Client: What chemical problem does this site on Regulation of nuclear pre-mRNA domain-containing protein 1A pose for a 65-residue minibinder?

Target: MSAFSEAALEKKLSELSNSQQSVQTLSLWLIHHRKHSRPIVTVWERELRKAKPNRKLTFLYLANDVIQNSKRKGPEFTKDFAPVIVEAFKHVSSETDESCKKHLGRVLSIWEERSVYENDVLEQLKQALYGDKKPRKRTYEQIKVDENENCSSLGSPSEPPQIKNLEKGSLKW

Starting binder: QSEEEFDRLAELFERLLAEVESEGDFERAFRRFERLTDNIKDKELREFFIEFFENFIRNRGYFRQ

Modelled complex:
Amino acid sequence: MSAFSEAALEKKLSELSNSQQSVQTLSLWLIHHRKHSRPIVTVWERELRKAKPNRKLTFLYLANDVIQNSKRKGPEFTKDFAPVIVEAFKHVSSETDESCKKHLGRVLSIWEERSVYENDVLEQLKQALYGDKKPRKRTYEQIKVDENENCSSLGSPSEPPQIKNLEKGSLKW
Amino acid sequence: QSEEEFDRLAELFERLLAEVESEGDFERAFRRFERLTDNIKDKELREFFIEFFENFIRNRGYFRQ
């Protein structure tokens, strides 16, 4: 299963499902092969554009998992995703519904909290996701409604403090 | 050899987490992963997979519909 090739990656991307297990298994394989980060990102972007709209969000979840979890192994993926990630967010945002935009907004919030990217990249990502509707137009009232409704949902508030509260990787799930 | 160990770890990771997603007990799956991989020689690689097991719980909010 283990040797890298662009054909192997294309096959694995075609088999990628929206389950967390599927995303994380492929993410592990990609990070194991991180010396190939440039062709990995190239194939990922190409296949993202070909994928059906209902699969595109999963491609961004994969990128998010790879970017965040590779940082301890080296800078390759953070660096190589940077020039393509803004256009990828814009592409997915334009082809999906408001529920997808909400999920991508949460990804950006986590990237901001964890300083995954510099502020200039982060601002470009916010503009790509929200487009012509500037964040400044949304009022404090609108934000409160969204937080109030979703704060009680299961997985949304899986914040680091709840997870770090115990020895490792456990709590309230 | 290191490629062989990656494949073994990846197969276990995929299987055990798929069981957790369907109806499994995460704590049991994690302990089983630790037990079944105790003899892996590449300890750094094993720790990498352990971190991903722990991240599974941390990241569940992203994948729920």

Consultant: It must cover a greasy patch around target L28 and W29 while accommodating nearby glutamines and charged groups. Every structure and binding effect here is computed, not measured.

Client: The first trial is D7Y. Binder D7 touches target M1 and hydrogen-bonds to S2. How is the effect on binding classified?

Consultant: Decreased, in the prediction. Tyrosine bonds to S2's backbone but leaves M1. Its bulk may explain a shift that pulls binder F13 off target T25.

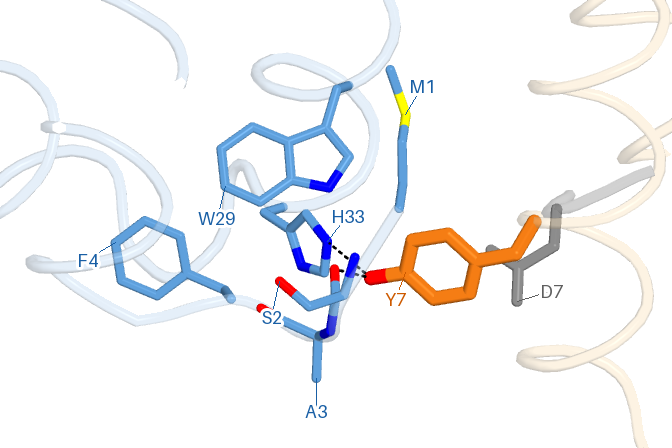
D7Y near target M1, S2 and W29, with the old side chain gray, the new orange and target residues blue. Each close-up shows one of several predicted models, with close polar atoms joined by dashes; the description keeps to bonds found in a majority of the models.

Client: Take F52E, F56Q and I57R. F52 lies against target Q24, S27, L28, I31 and N69, F56 against Q20 and Q24, and I57 grazes L171. What affinity change is expected?

Consultant: A decrease. The binder docks differently, with E52 pairing with target R72 and K73, and neither Q56 nor R57 holding a contact. Losing two rings plausibly costs too much packing.

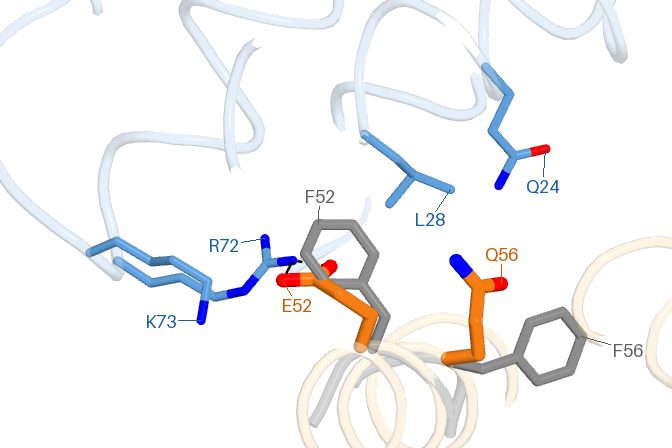
F52E and F56Q with target Q24, L28, R72 and K73.

Client: What is the impact of E21P, E54D and R64K? Only E21 has steady contacts, bonding to the backbone of target Q20 and Q21.

Consultant: Predicted binding strength decreases. P21 and D54 hold nothing, and K64 brushes target H103. Binder F13 and A18 also lose contacts, perhaps because proline reshapes the loop.

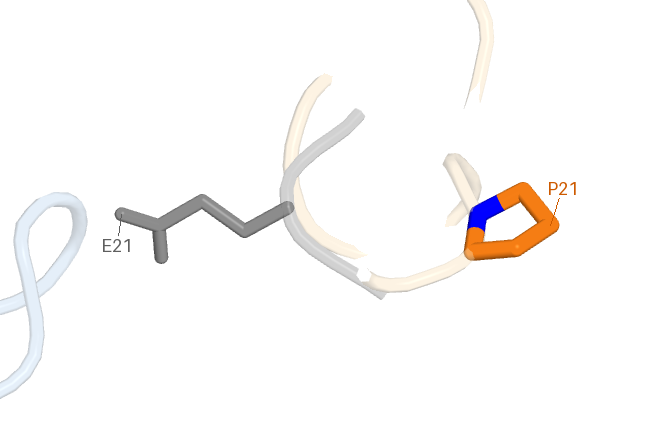
E21P, with no target residue close enough to draw.

Client: With A18S, F49W and E51Q, is binding kept, gained or lost? A18 touches target Q21, F49 meets L28, and E51 forms a salt bridge with R72.

Consultant: The prediction is a loss. S18 lets go, Q51 hardly reaches R72, and W49 stays on L28. Binder F13 slips off L28, suggesting disturbed packing, though no single mutation can be blamed.

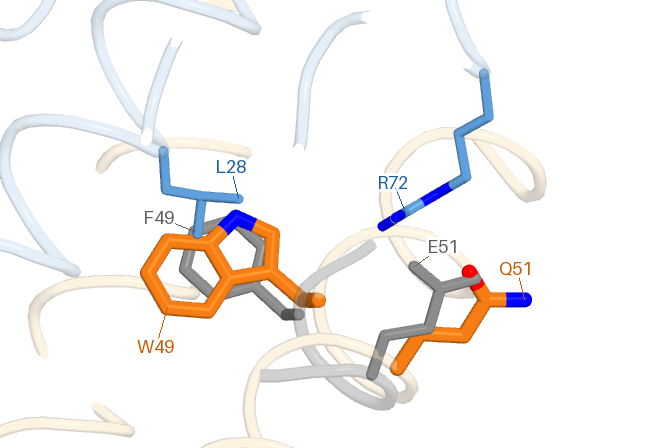
E51Q and F49W with target L28 and R72.

Client: Briefly, what should A10L do? A10, in the binder's first helix, has no steady contact.

Consultant: It is expected to enhance binding. Leucine reaches target T25, L28 and W29, probably filling hydrophobic space that alanine leaves empty. This becomes the baseline.

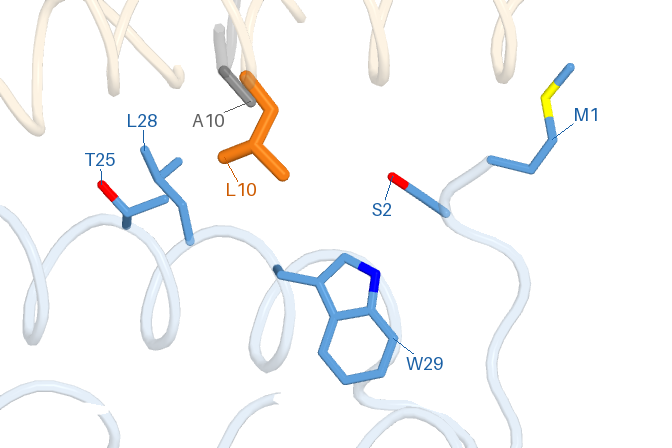
A10L with target T25, L28 and W29.

Client: E51R reverses the charge paired with target R72. Does it bind more or less avidly than the baseline?

Consultant: About equally, as modelled. R51 rests against R72 despite the like charge, so the salt bridge seems dispensable. The baseline stays.

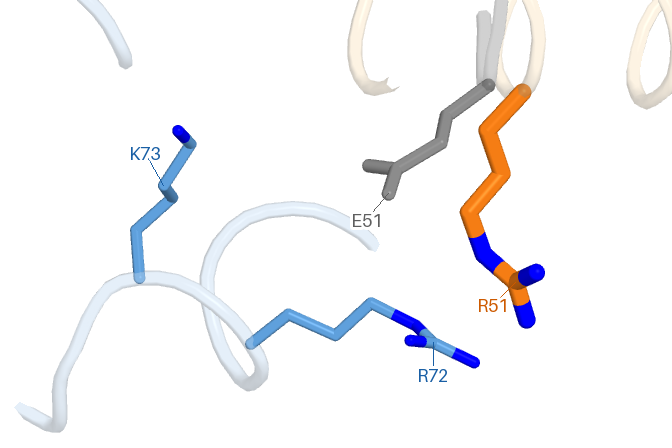
E51R with target R72 and K73.

Client: How would you classify D7E, F52W and R60H? D7 bonds to target S2, F52 sits among Q24, L28 and their neighbors, and R60 contacts Q20 and W173.

Consultant: Predicted binding is greatly decreased. W52 keeps the same neighbors but loses a backbone bond to Q24, E7 loses one bond to S2, and H60 leaves W173. Binder L10 comes off target L28 and W29, so the larger ring may be prying the patch apart, though it is not tested alone.

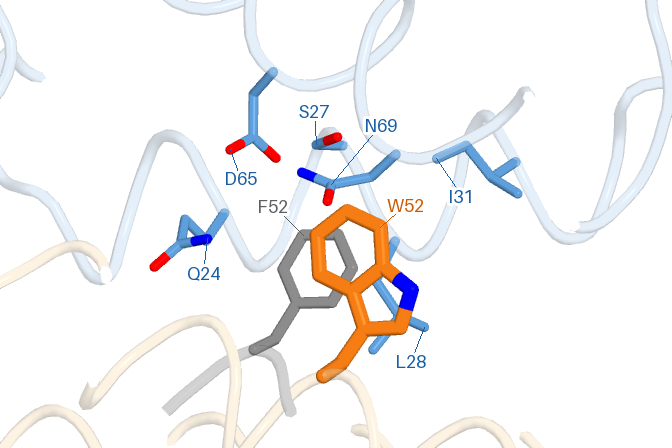
F52W with target Q24, S27, L28, I31, D65 and N69.

Client: What change is expected from E14S with I57P? E14 contacts target Q21 and T25, while I57 touches I163 and W173.

Consultant: An increase in predicted affinity, and both are carried forward. S14 adds a hydrogen bond to Q21, while P57 has no steady contact. A shorter polar side chain may fit better here, but the credit cannot be divided.

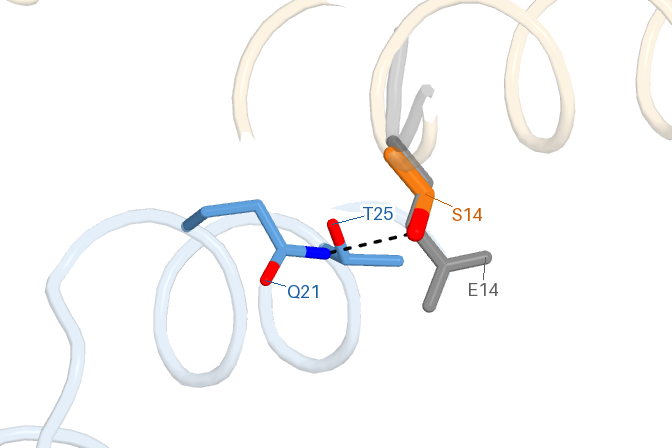
E14S with target Q21 and T25.

Client: What is the impact of F63Y? F63 nestles against target Q20, V23 and Y61.

Consultant: Computed binding strength is essentially unaffected, so F63 stays. Tyrosine keeps those partners, touches W173 and bonds to D65. That bond may merely repay the cost of shedding water.

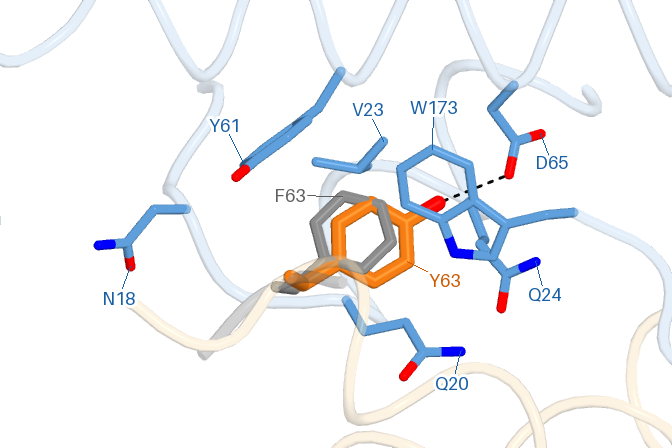
F63Y with target Q20, V23, Y61, D65 and W173.

Client: Does E21R keep, gain or lose binding? E21 now bonds to target S19 and the Q20 and Q21 backbone.

Consultant: It is predicted to keep it, leaving the baseline in place. R21 has no steady contact, so those bonds appear optional, and their loss alone is unlikely to explain the trial containing E21P.

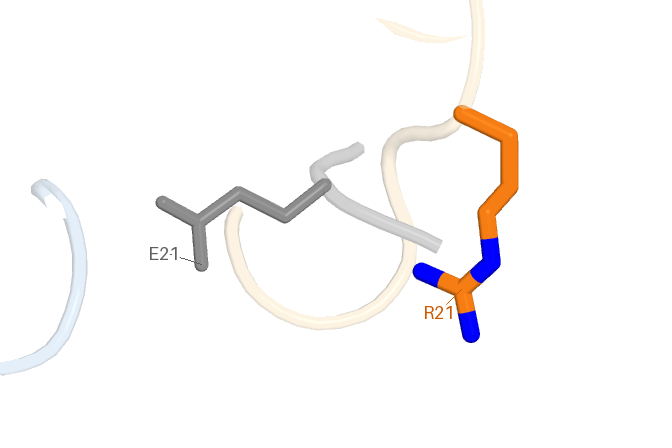
E21R, with no target residue within drawing range.

Client: What about F52H with Y62D? F52 currently touches target Q24, L28 and N69, and Y62 touches N64.

Consultant: They are expected to diminish binding. H52 bonds to target S27, D65 and N69, but D62 holds nothing and the binder sits differently. The extra bonds may not offset the loss of two larger rings.

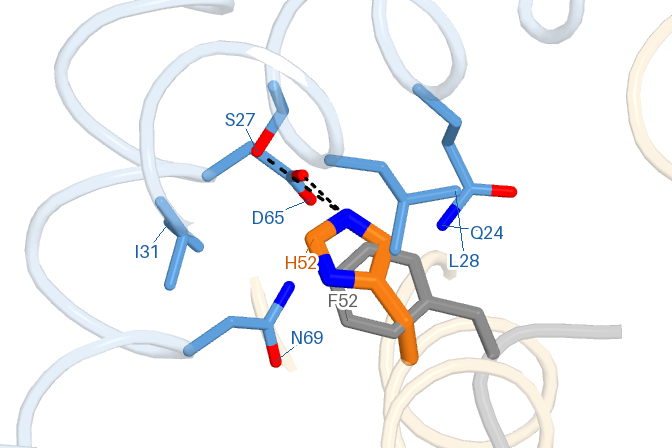
F52H with target Q24, S27, L28, D65 and N69.

Client: R58 only grazes target K168. Does R58E bind more or less avidly?

Consultant: About equally in the model, so it is not adopted. E58 finds no partner, suggesting that charge matters little at this fringe.

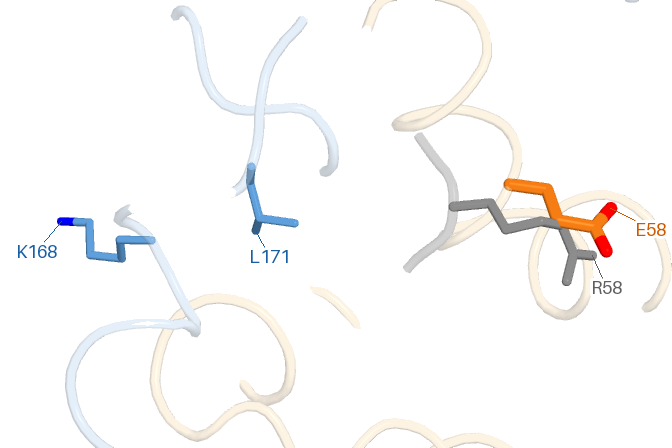
R58E with target K168 and L171.

Client: How is L17P classified? L17, in the first helix, leans on target Q21.

Consultant: Predicted binding is decreased. Proline scarcely reaches Q21, and binder S14 and A18 lose contacts too. Lacking a backbone NH, it probably distorts the helix.

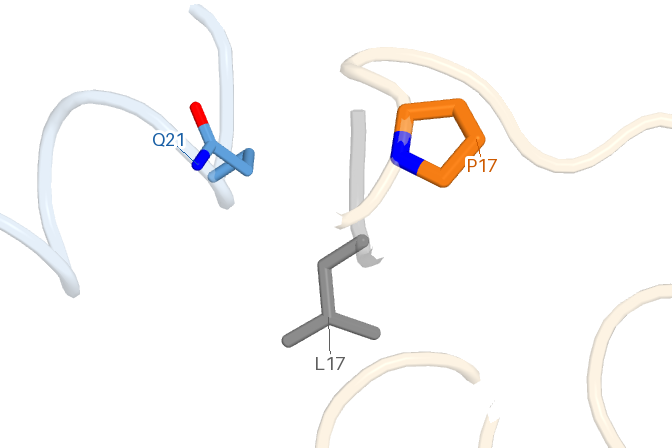
L17P with target Q21.

Client: What is expected from S14D, F52R and F56Y? S14 contacts target Q21 and T25, F52 covers Q24, L28 and N69, and F56 meets Q20 and Q21.

Consultant: An increase in computed affinity, giving a new baseline. D14 bonds to both Q21 and T25. R52 retains L28 and N69 and forms a salt bridge with D65. Y56 adds Q24, W173 and a bond to Q21's backbone. They seem to add polar bonds while preserving packing, though none is isolated.

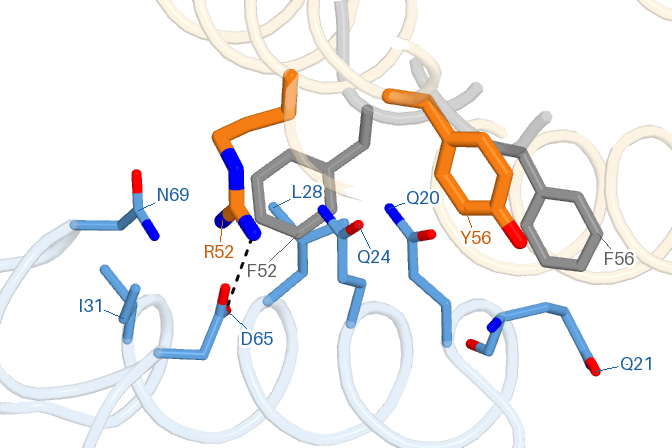
F52R and F56Y with target Q20, Q21, Q24, L28, D65 and N69.

Client: What is the impact of F6H and Y62R? F6 lies on target W29 and H32, while Y62 brushes Y61 and I110.

Consultant: Predicted strength is about unchanged, and neither is kept. H6 retains only H32, and R62 skims target S158 and E159. The contacts do not explain why losing W29 is tolerated.

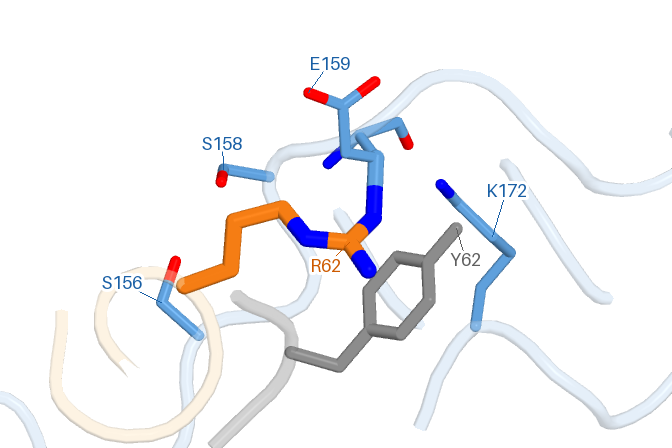
Y62R with target S156, S158, E159 and K172.

Client: Does V20F keep, gain or lose binding? V20, in a binder loop, touches target W173.

Consultant: It is predicted to keep it. F20 has no steady contact, and binder E23 and R60 also leave W173, suggesting that this terminal residue contributes little. V20 stays.

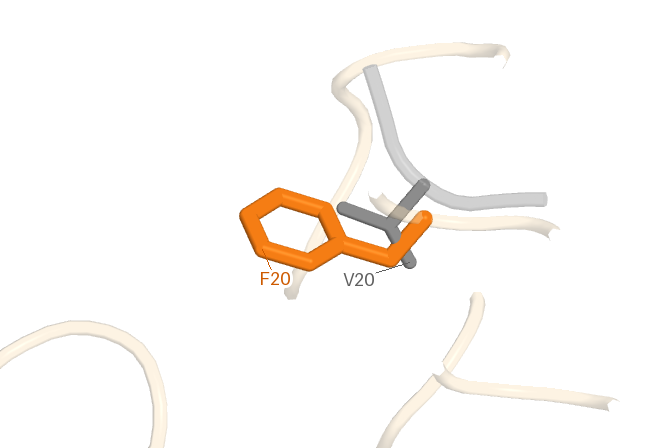
V20F, with no target residue near enough to show.

Client: Which design is best overall?

Consultant: The one carrying A10L, E14D, F52R, F56Y and I57P. It is predicted to bind far better than the start, with a confidently modelled interface.

Final binder: QSEEEFDRLLELFDRLLAEVESEGDFERAFRRFERLTDNIKDKELREFFIERFENYPRNRGYFRQ

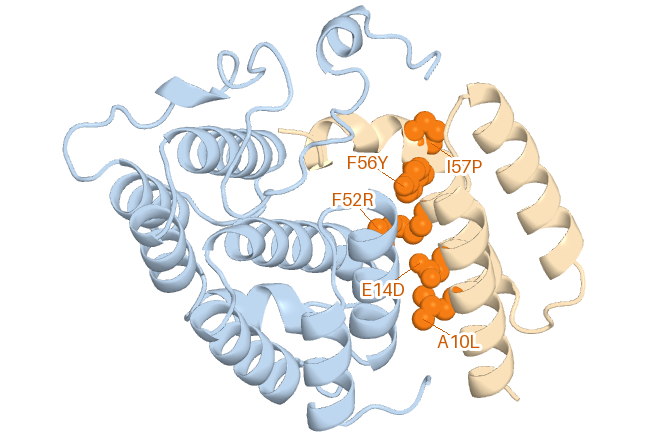
The final complex, with the target pale blue, the binder pale orange and changed side chains as orange spheres.

Client: What does this target want from a binder?

Consultant: The predictions favor hydrophobic cover for target L28 and its neighbors, supplied by binder L10, F13, F48 and F49, with leucine at 10 the one gain isolated. They favor, as a set, a short polar residue at 14 for target Q21 and T25, arginine at 52 reaching D65, and tyrosine at 56 beside Q20 and Q24. Binder F63 supplies a ring for target V23 and Y61, while charge at binder 21, 51 and 58 looks flexible.

They disfavor proline at binder 17 and tyrosine at 7. Glutamate, histidine and tryptophan at 52 are suspect, though each comes only with other mutations. Extra hydrogen bonds alone do not ensure a predicted gain, so preserve the packing around them.